# A minibinder against the exocyst subunit Sec8

The surface this binder covers is mostly helical, with stretches of loop at its edges, and belongs to Sec8, an exocyst complex component from asterids. The binder has 63 residues, forming three helices. Every structure and outcome here is a model's prediction, and experiments might tell a different story.

The target sequence, possibly a single domain: MATREYLEDQDAEEPDDYVISLITQITRRDEVIAPFIAPTKRNYVFGGICAVASHASIKALAEMKQINLFGVQQICRNTIALEQALSAIPSIDSESVQTKLDHVRTYYELLNLPVEALFAFITEHDSLFTPIEYYNLLKVQVPGREVPDDAKARMADILPV

The starting binder: MSPEERERRRREALFSPEGLRRFQEEAARRLAERPGNLGEALQIILEVWDERGAEELERLRRR

Structure prediction before any mutation:
């Protein structure tokens, strides 16, 4: 599966089926281990799962050919569903889960900004995402996936090396 | 050993400090080698979970 596209022609009301399936599998594994594994180890494991989910969701934009407004909404819906499932695990640090998955939603919602608002955001929050992560936001929005030289230069002036 | 004891030892082996470290290392290796999205990444984690549990128990049996 080399390429992903999120081109929705309307707002869907449910998470993607694959997300629902993964939530079920995660919940089943927690039910099996919950009586036998200390809460701190469960928090560590599910915090690690959450961190992987956050990183993978942001990294996926690098491989994405196209995405539209409804696609952004669908990705955000998927992360909300995962957040709700992980936060329902007893003794979990739900604030940590929320923080990690809010990071994904913040990232994808930047695609809804006009280019000037995006650069203002990057200037004010230069450490929130890495330079390559910010570059990928510009890249997915342009035809041919080539960021113009003036936008590249402008980004280099704002971001740390 | 009884089925209950085997399952207990499997869980203890997987979630021991060394078992968890090996879990994280294998997961990181597989994740770094593949282009991935949320679904692929989480599926890799679940596969490593199942495989490491079995391998950690087998490692203890051989000692």
């Amino acid at each position: 599966m080399a390429t992903r596209e999120y081109l929705e022609d309307q707002d869907a009301e449910e998470p993607d089926d694959y997300v629902i399936s993964l939530i079920t599998q995660i919940t089943r594994r927690d039910e099996v281990i919950a009586p036998f594994i200390a809460p701190t180890k469960r928090n560590y494991v599910f915090g690690g799962i959450c961190a992987v989910a956050s990183h993978a969701s942001i990294k996926a934009l690098a491989e994405m050919k196209q995405i539209n407004l409804f696609g952004v909404q669908q990705i955000c819906r998927n992360t909300i569903a995962l957040e709700q499932a992980l936060s329902a695990i007893p003794s979990i640090d739900s604030e940590s889960v929320q923080t990690k998955l809010d990071h994904v939603r913040t990232y994808y919602e930047l695609l809804n900004l006009p280019v000037e608002a995006l650069f203002a955001f990057i200037t004010e929050h230069d450490s929130l995402f890495t330079p390559i992560e910010y570059y990928n936001l510009l890249k997915v929005q342009v035809p041919g996936r080539e960021v113009p030289d003036d936008a590249k230069a402008r980004m280099a002036d704002i971001l740390p090396v | 050993m009884s089925p209950e004891e085997r399952e207990r030892r499997r869980r203890e082996a997987l979630f021991s400090p060394e078992g968890l470290r090996r879990f994280q290392e294998e997961a990181a290796r597989r994740l770094a080698e593949r282009p991935g999205n949320l679904g692929e990444a989480l599926q890799i984690i679940l596969e490593v979970w199942d495989e490491r549990g079995a391998e950690e128990l087998e490692r203890l049996r051989r000692r």

All edits are to the binder. Each mutant is compared with the parent sequence, meaning the best design up to that point.

## The first helix

Glu4 makes no lasting contact with the target. What is Glu4→Phe likely to do to binding? Likely diminish it. The model cannot place this mutant with confidence, so no contact explains the loss.

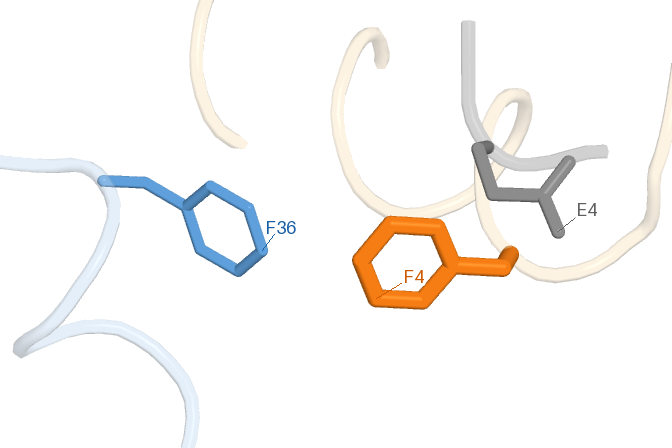
Glu4→Phe near target Phe36, with the old side chain in gray, the new one in orange and the target's residues in blue. In every panel, a dashed line is a polar contact in that particular model; some don't hold up in repeat predictions, and the text doesn't count them.

Phe15 rests against target Ile33, Ile37 and Val45, and its backbone hydrogen-bonds to target Lys41. Does Phe15→Tyr hurt binding? No, it is predicted to help, and the mutant becomes the parent sequence. Tyrosine keeps all these contacts except Val45, while binder Arg11 gains target Ile37 and binder Trp49 loses target Ile33. The ring may sit a little differently, but the contacts offer no clear reason for the gain.

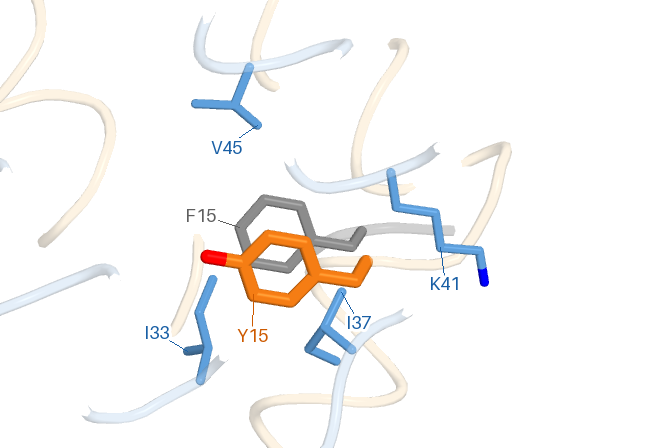
Phe15→Tyr with target Ile33, Ile37, Lys41 and Val45.

In this new parent, Glu4 still has no steady partner. Does the Glu4→Phe mutant enhance binding now? No, predicted binding falls sharply, again without a reliable pose. Perhaps an exposed position suits a soluble, helix-friendly glutamate better than a ring with nothing to cover.

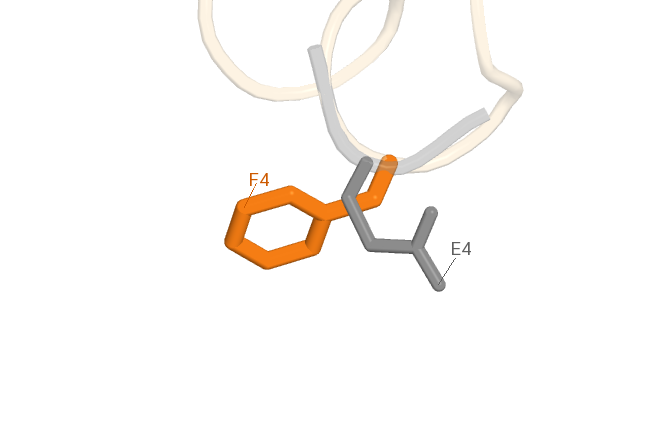
Glu4→Phe laid onto the earlier design's pose, with no target residue close enough to be drawn.

## The second helix and its neighbors

Leu20 lies against target Lys41 and Tyr44. After Leu20→Arg, does the binder attach better than before? No, it is predicted to attach far less well. The pose is uncertain, though a positive charge beside the target's lysine is a plausible problem.

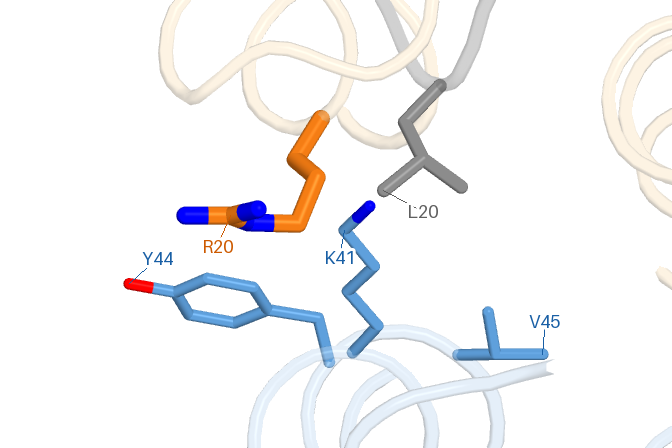
Leu20→Arg with target Lys41, Tyr44 and Val45.

Gly36, in the loop after the second helix, only grazes target Ala56. What should we expect of Gly36→Tyr? A large drop in predicted binding. Yet the tyrosine hydrogen-bonds to target His55 and lies against His55, Ala56 and Lys59, so its contacts do not account for the result. Glycine permits backbone angles that other residues resist, and this loop may need them.

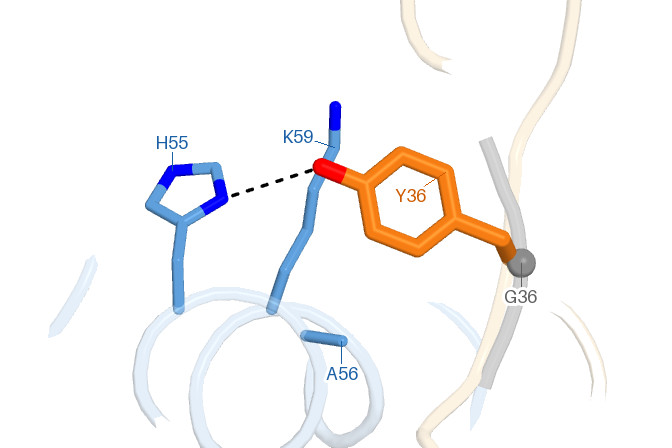
Gly36→Tyr with target His55, Ala56 and Lys59.

Leu20 touches target Lys41 and Tyr44, Gln24 hydrogen-bonds to that same Tyr44, and Leu38, on the third helix, meets target Ala53. Would Leu20→Phe/Gln24→Val/Leu38→Asn harm binding? Yes, computed binding suffers badly, and no dependable pose emerges. Asparagine may be too polar to replace a packed leucine, but we cannot single out one edit among three.

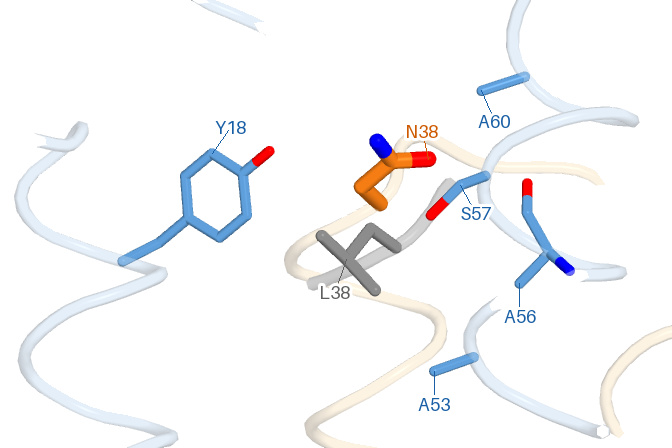
Leu38→Asn with target Tyr18, Ala53, Ala56, Ser57 and Ala60.

Tyr15 contacts target Ile33, Ile37 and Lys41, Leu20 contacts target Lys41 and Tyr44, and Leu46, on the third helix, contacts target Gln25 and Arg29. Does Tyr15→Trp/Leu20→Ile/Leu46→Ala enhance binding? No, it is predicted to reduce it greatly. The model settles on no convincing arrangement. Tryptophan could crowd its site or alanine could leave a gap, and this mutant cannot tell us which, if either, matters.

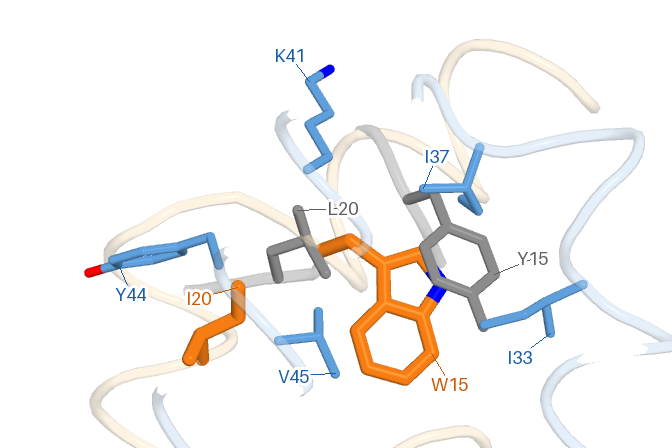
Tyr15→Trp and Leu20→Ile with target Ile33, Ile37, Lys41, Tyr44 and Val45.

Gln24 has its hydrogen bond to target Tyr44. With Gln24→Leu, does the binder hold on better? Yes, much better in the model, and this becomes the parent sequence. Leucine gives up the hydrogen bond and settles against target Tyr44, Gly48 and Ile49. Among other shifts, binder Leu20 gains target Val45, and binder Leu31 moves from target Val52 to Ala56. The target's glycine leaves a shallow hollow in its helix, and filling that with a nonpolar side chain is probably worth more than the lost bond.

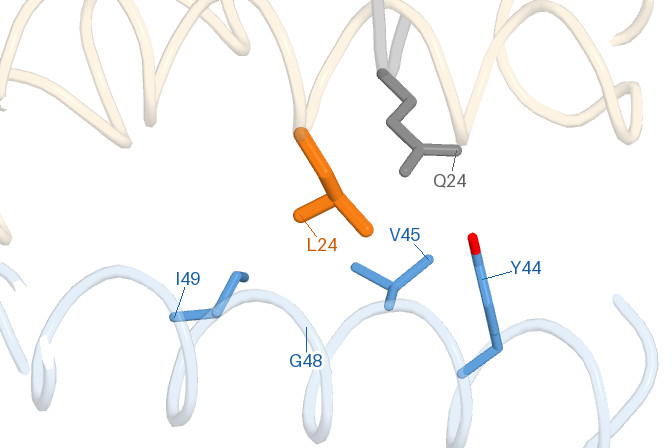
Gln24→Leu with target Tyr44, Val45, Gly48 and Ile49.

Leu20 now sits on target Tyr44 and Val45. What is Leu20→Arg likely to do in this setting? Likely weaken binding severely. Once more there is no trustworthy pose. The same result in two parents suggests that a long, charged side chain is a poor match for this largely nonpolar patch.

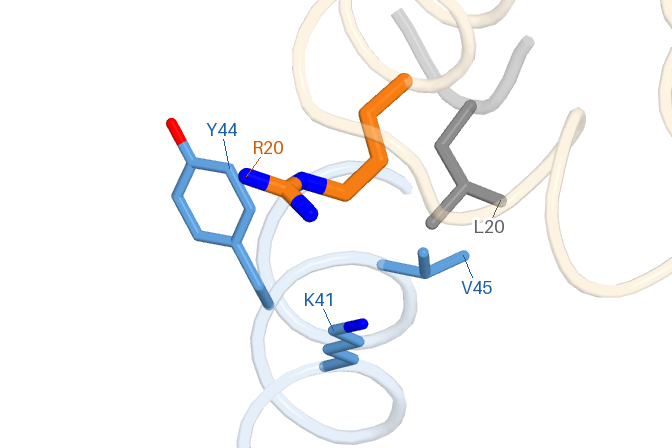
Leu20→Arg in the Leu24 parent, with target Lys41, Tyr44 and Val45.

## The third helix and the loop leading into it

Ala41 faces target Ala53. Does Ala41→Leu cost us any binding? Yes, a great deal, by prediction, and the binder's placement becomes doubtful. Two facing alanines let helices approach closely, so leucine probably has no room.

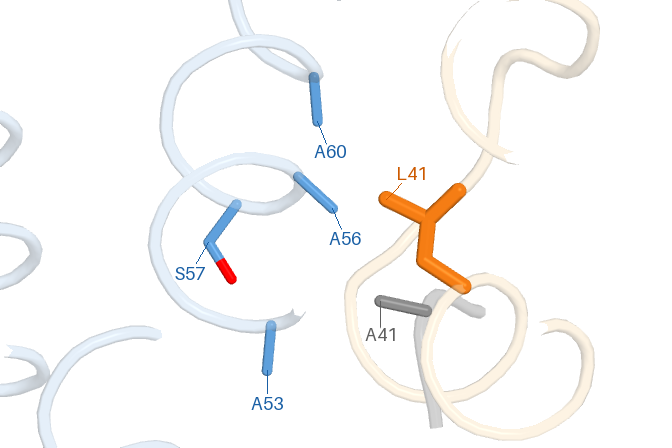
Ala41→Leu with target Ala53, Ala56, Ser57 and Ala60.

Ile45 covers target Ile49, Val52 and Ala53. Does the Ile45→Ala mutant improve binding? No, modelled binding is reduced. Of those three partners, alanine reaches only Ile49. Binder Phe23 gains that same residue and binder Leu31 gains target Val52, but binder Leu42 and Leu46 lose target Ile26 and Leu22, respectively. The rearrangement apparently cannot replace the isoleucine's buried bulk.

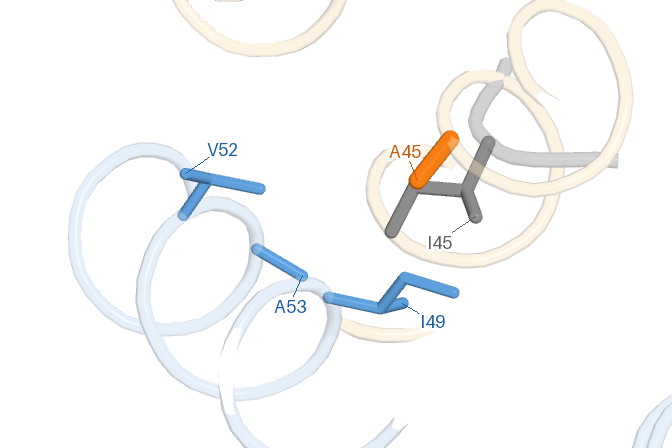
Ile45→Ala with target Ile49, Val52 and Ala53.

Asn37, in the loop, just brushes target Tyr6, Tyr18, Ser57 and Ala60. After Asn37→Pro, does the binder attach more firmly? Yes, it is predicted to, and the proline is carried forward. Its ring nestles against target Tyr6 and Ile75, while binder Pro35 gains target Ala60 and binder Leu38 trades target Asn78 for Ala53. Proline may both stiffen the entry to the third helix and offer a better nonpolar fit.

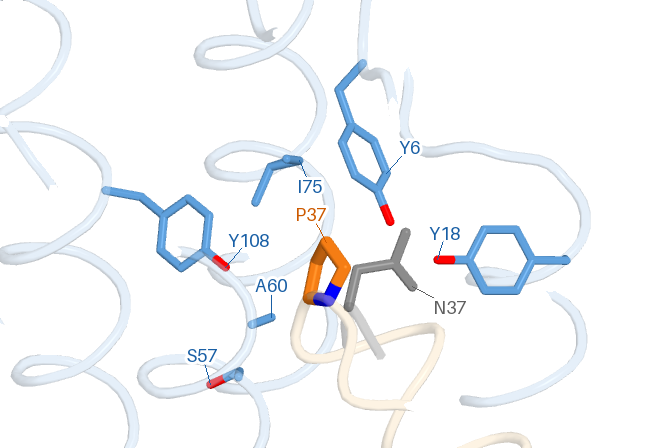
Asn37→Pro with target Tyr6, Tyr18, Ser57, Ala60, Ile75 and Tyr108.

## Contacts across the helices

Arg11 leans on target Phe36, Tyr15 contacts target Ile33, Ile37 and Lys41, and Gln43 lies against target Tyr18 and Leu22. What is Arg11→Trp/Tyr15→Phe/Gln43→Glu likely to do to binding? Likely enhance it, so all three edits enter the parent sequence. Trp11 spreads over target Val32, Ile33, Phe36 and Ile37. Phe15 touches target Ile33 and Val45, without the backbone bond to Lys41, and Glu43 keeps the glutamine's partners. Binder Glu7 and Arg8 also reach target Phe36. Broader nonpolar coverage may explain the gain, though this mutant alone cannot divide the credit.

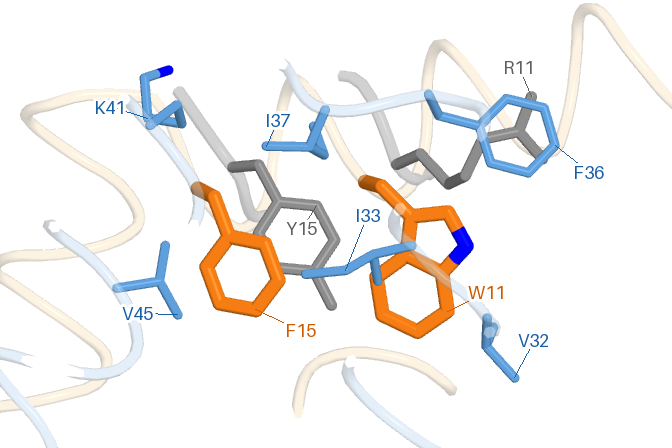
Tyr15→Phe and Arg11→Trp with target Val32, Ile33, Phe36, Ile37, Lys41 and Val45.

Trp11 thus has four nonpolar partners on the target. Does Trp11→Arg, with everything else unchanged, hurt binding? Yes, predicted binding suffers heavily. Arginine keeps target Val32 and Phe36 but misses both isoleucines, and binder Glu7 loses target Phe36. This isolates the tryptophan's value in this parent: its broad, flat ring probably shields the patch from water better than a flexible, charged chain can.

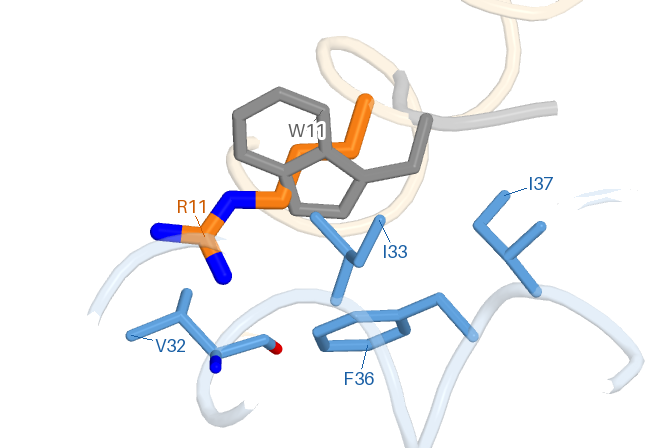
Trp11→Arg with target Val32, Ile33, Phe36 and Ile37.

Leu20 at this stage touches target Val45. Does Leu20→Ile enhance binding? No, computed binding is essentially unaltered, and leucine stays. Isoleucine keeps Val45 and adds target Tyr44. Unlike arginine, it preserves size and nonpolar character, which seem to matter more here than branching.

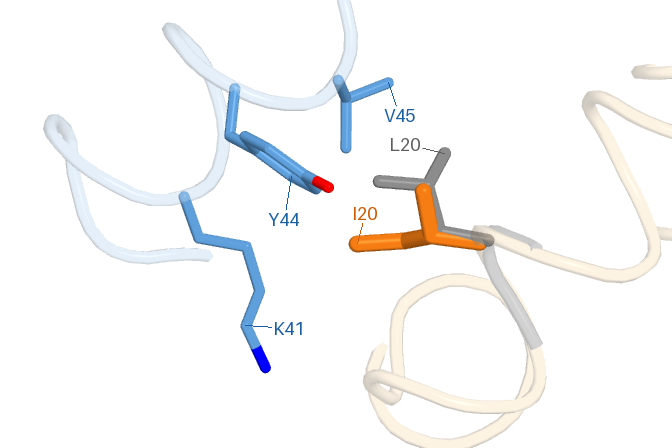
Leu20→Ile with target Lys41, Tyr44 and Val45.

Glu12 makes only glancing contact with target Phe36 and Ile37. Does Glu12→Tyr make the binder attach better? No, it is expected to attach much less well. Tyrosine does lie against both residues, and binder Leu38 gains a backbone hydrogen bond to target Ser57. However, binder Leu31 loses target Val52, and binder Glu40 loses its packing and backbone hydrogen bond with target Tyr18. The added ring may shift the whole binder, paying for local contacts with distant ones.

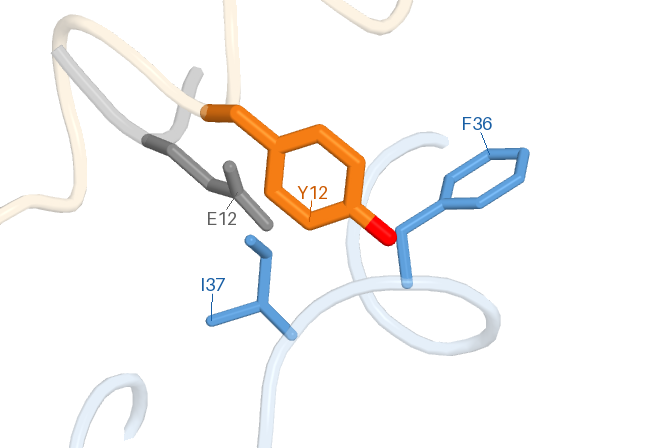
Glu12→Tyr with target Phe36 and Ile37.

## The interface as a whole

The best design differs from the start by Arg11→Trp/Gln24→Leu/Asn37→Pro/Gln43→Glu, position 15 having returned to phenylalanine. It is predicted to bind far better than the starting binder, and its modelled interface is confident.

Its sequence: MSPEERERRRWEALFSPEGLRRFLEEAARRLAERPGPLGEALEIILEVWDERGAEELERLRRR

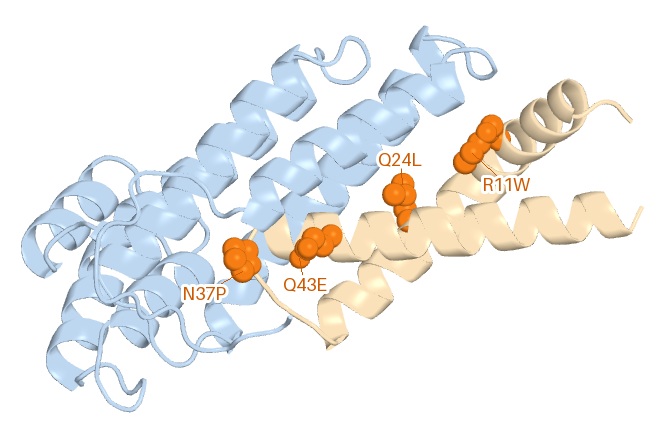
The whole final complex, with the target in pale blue, the binder in pale orange and the side chains that differ from the start as orange spheres.

The predictions favor nonpolar side chains sized to each site. Binder position 11 wants tryptophan over target Val32, Ile33, Phe36 and Ile37, with phenylalanine or tyrosine nearby at 15. Along the target helix from Val45 to Ala53, the binder does best with leucine or isoleucine at 20, leucine at 24, a bulky isoleucine at 45 and a small alanine at 41. In the loop, the model favors glycine at 36, then proline at 37 against target Tyr6, Met64 and Ile75.

Binder Leu38, Leu42, Leu46 and Trp49 supply further packing, binder Glu40 hydrogen-bonds to target Tyr6 and Tyr18, and binder Asp50 forms a salt bridge with target Arg29. None of these is tested alone, so their importance is inferred from the structure.

The predictions argue against arginine at binder positions 11 and 20, extra bulk at 41, a smaller side chain at 45, and aromatic rings at 4, 12 or 36, even where such a ring makes new contacts of its own.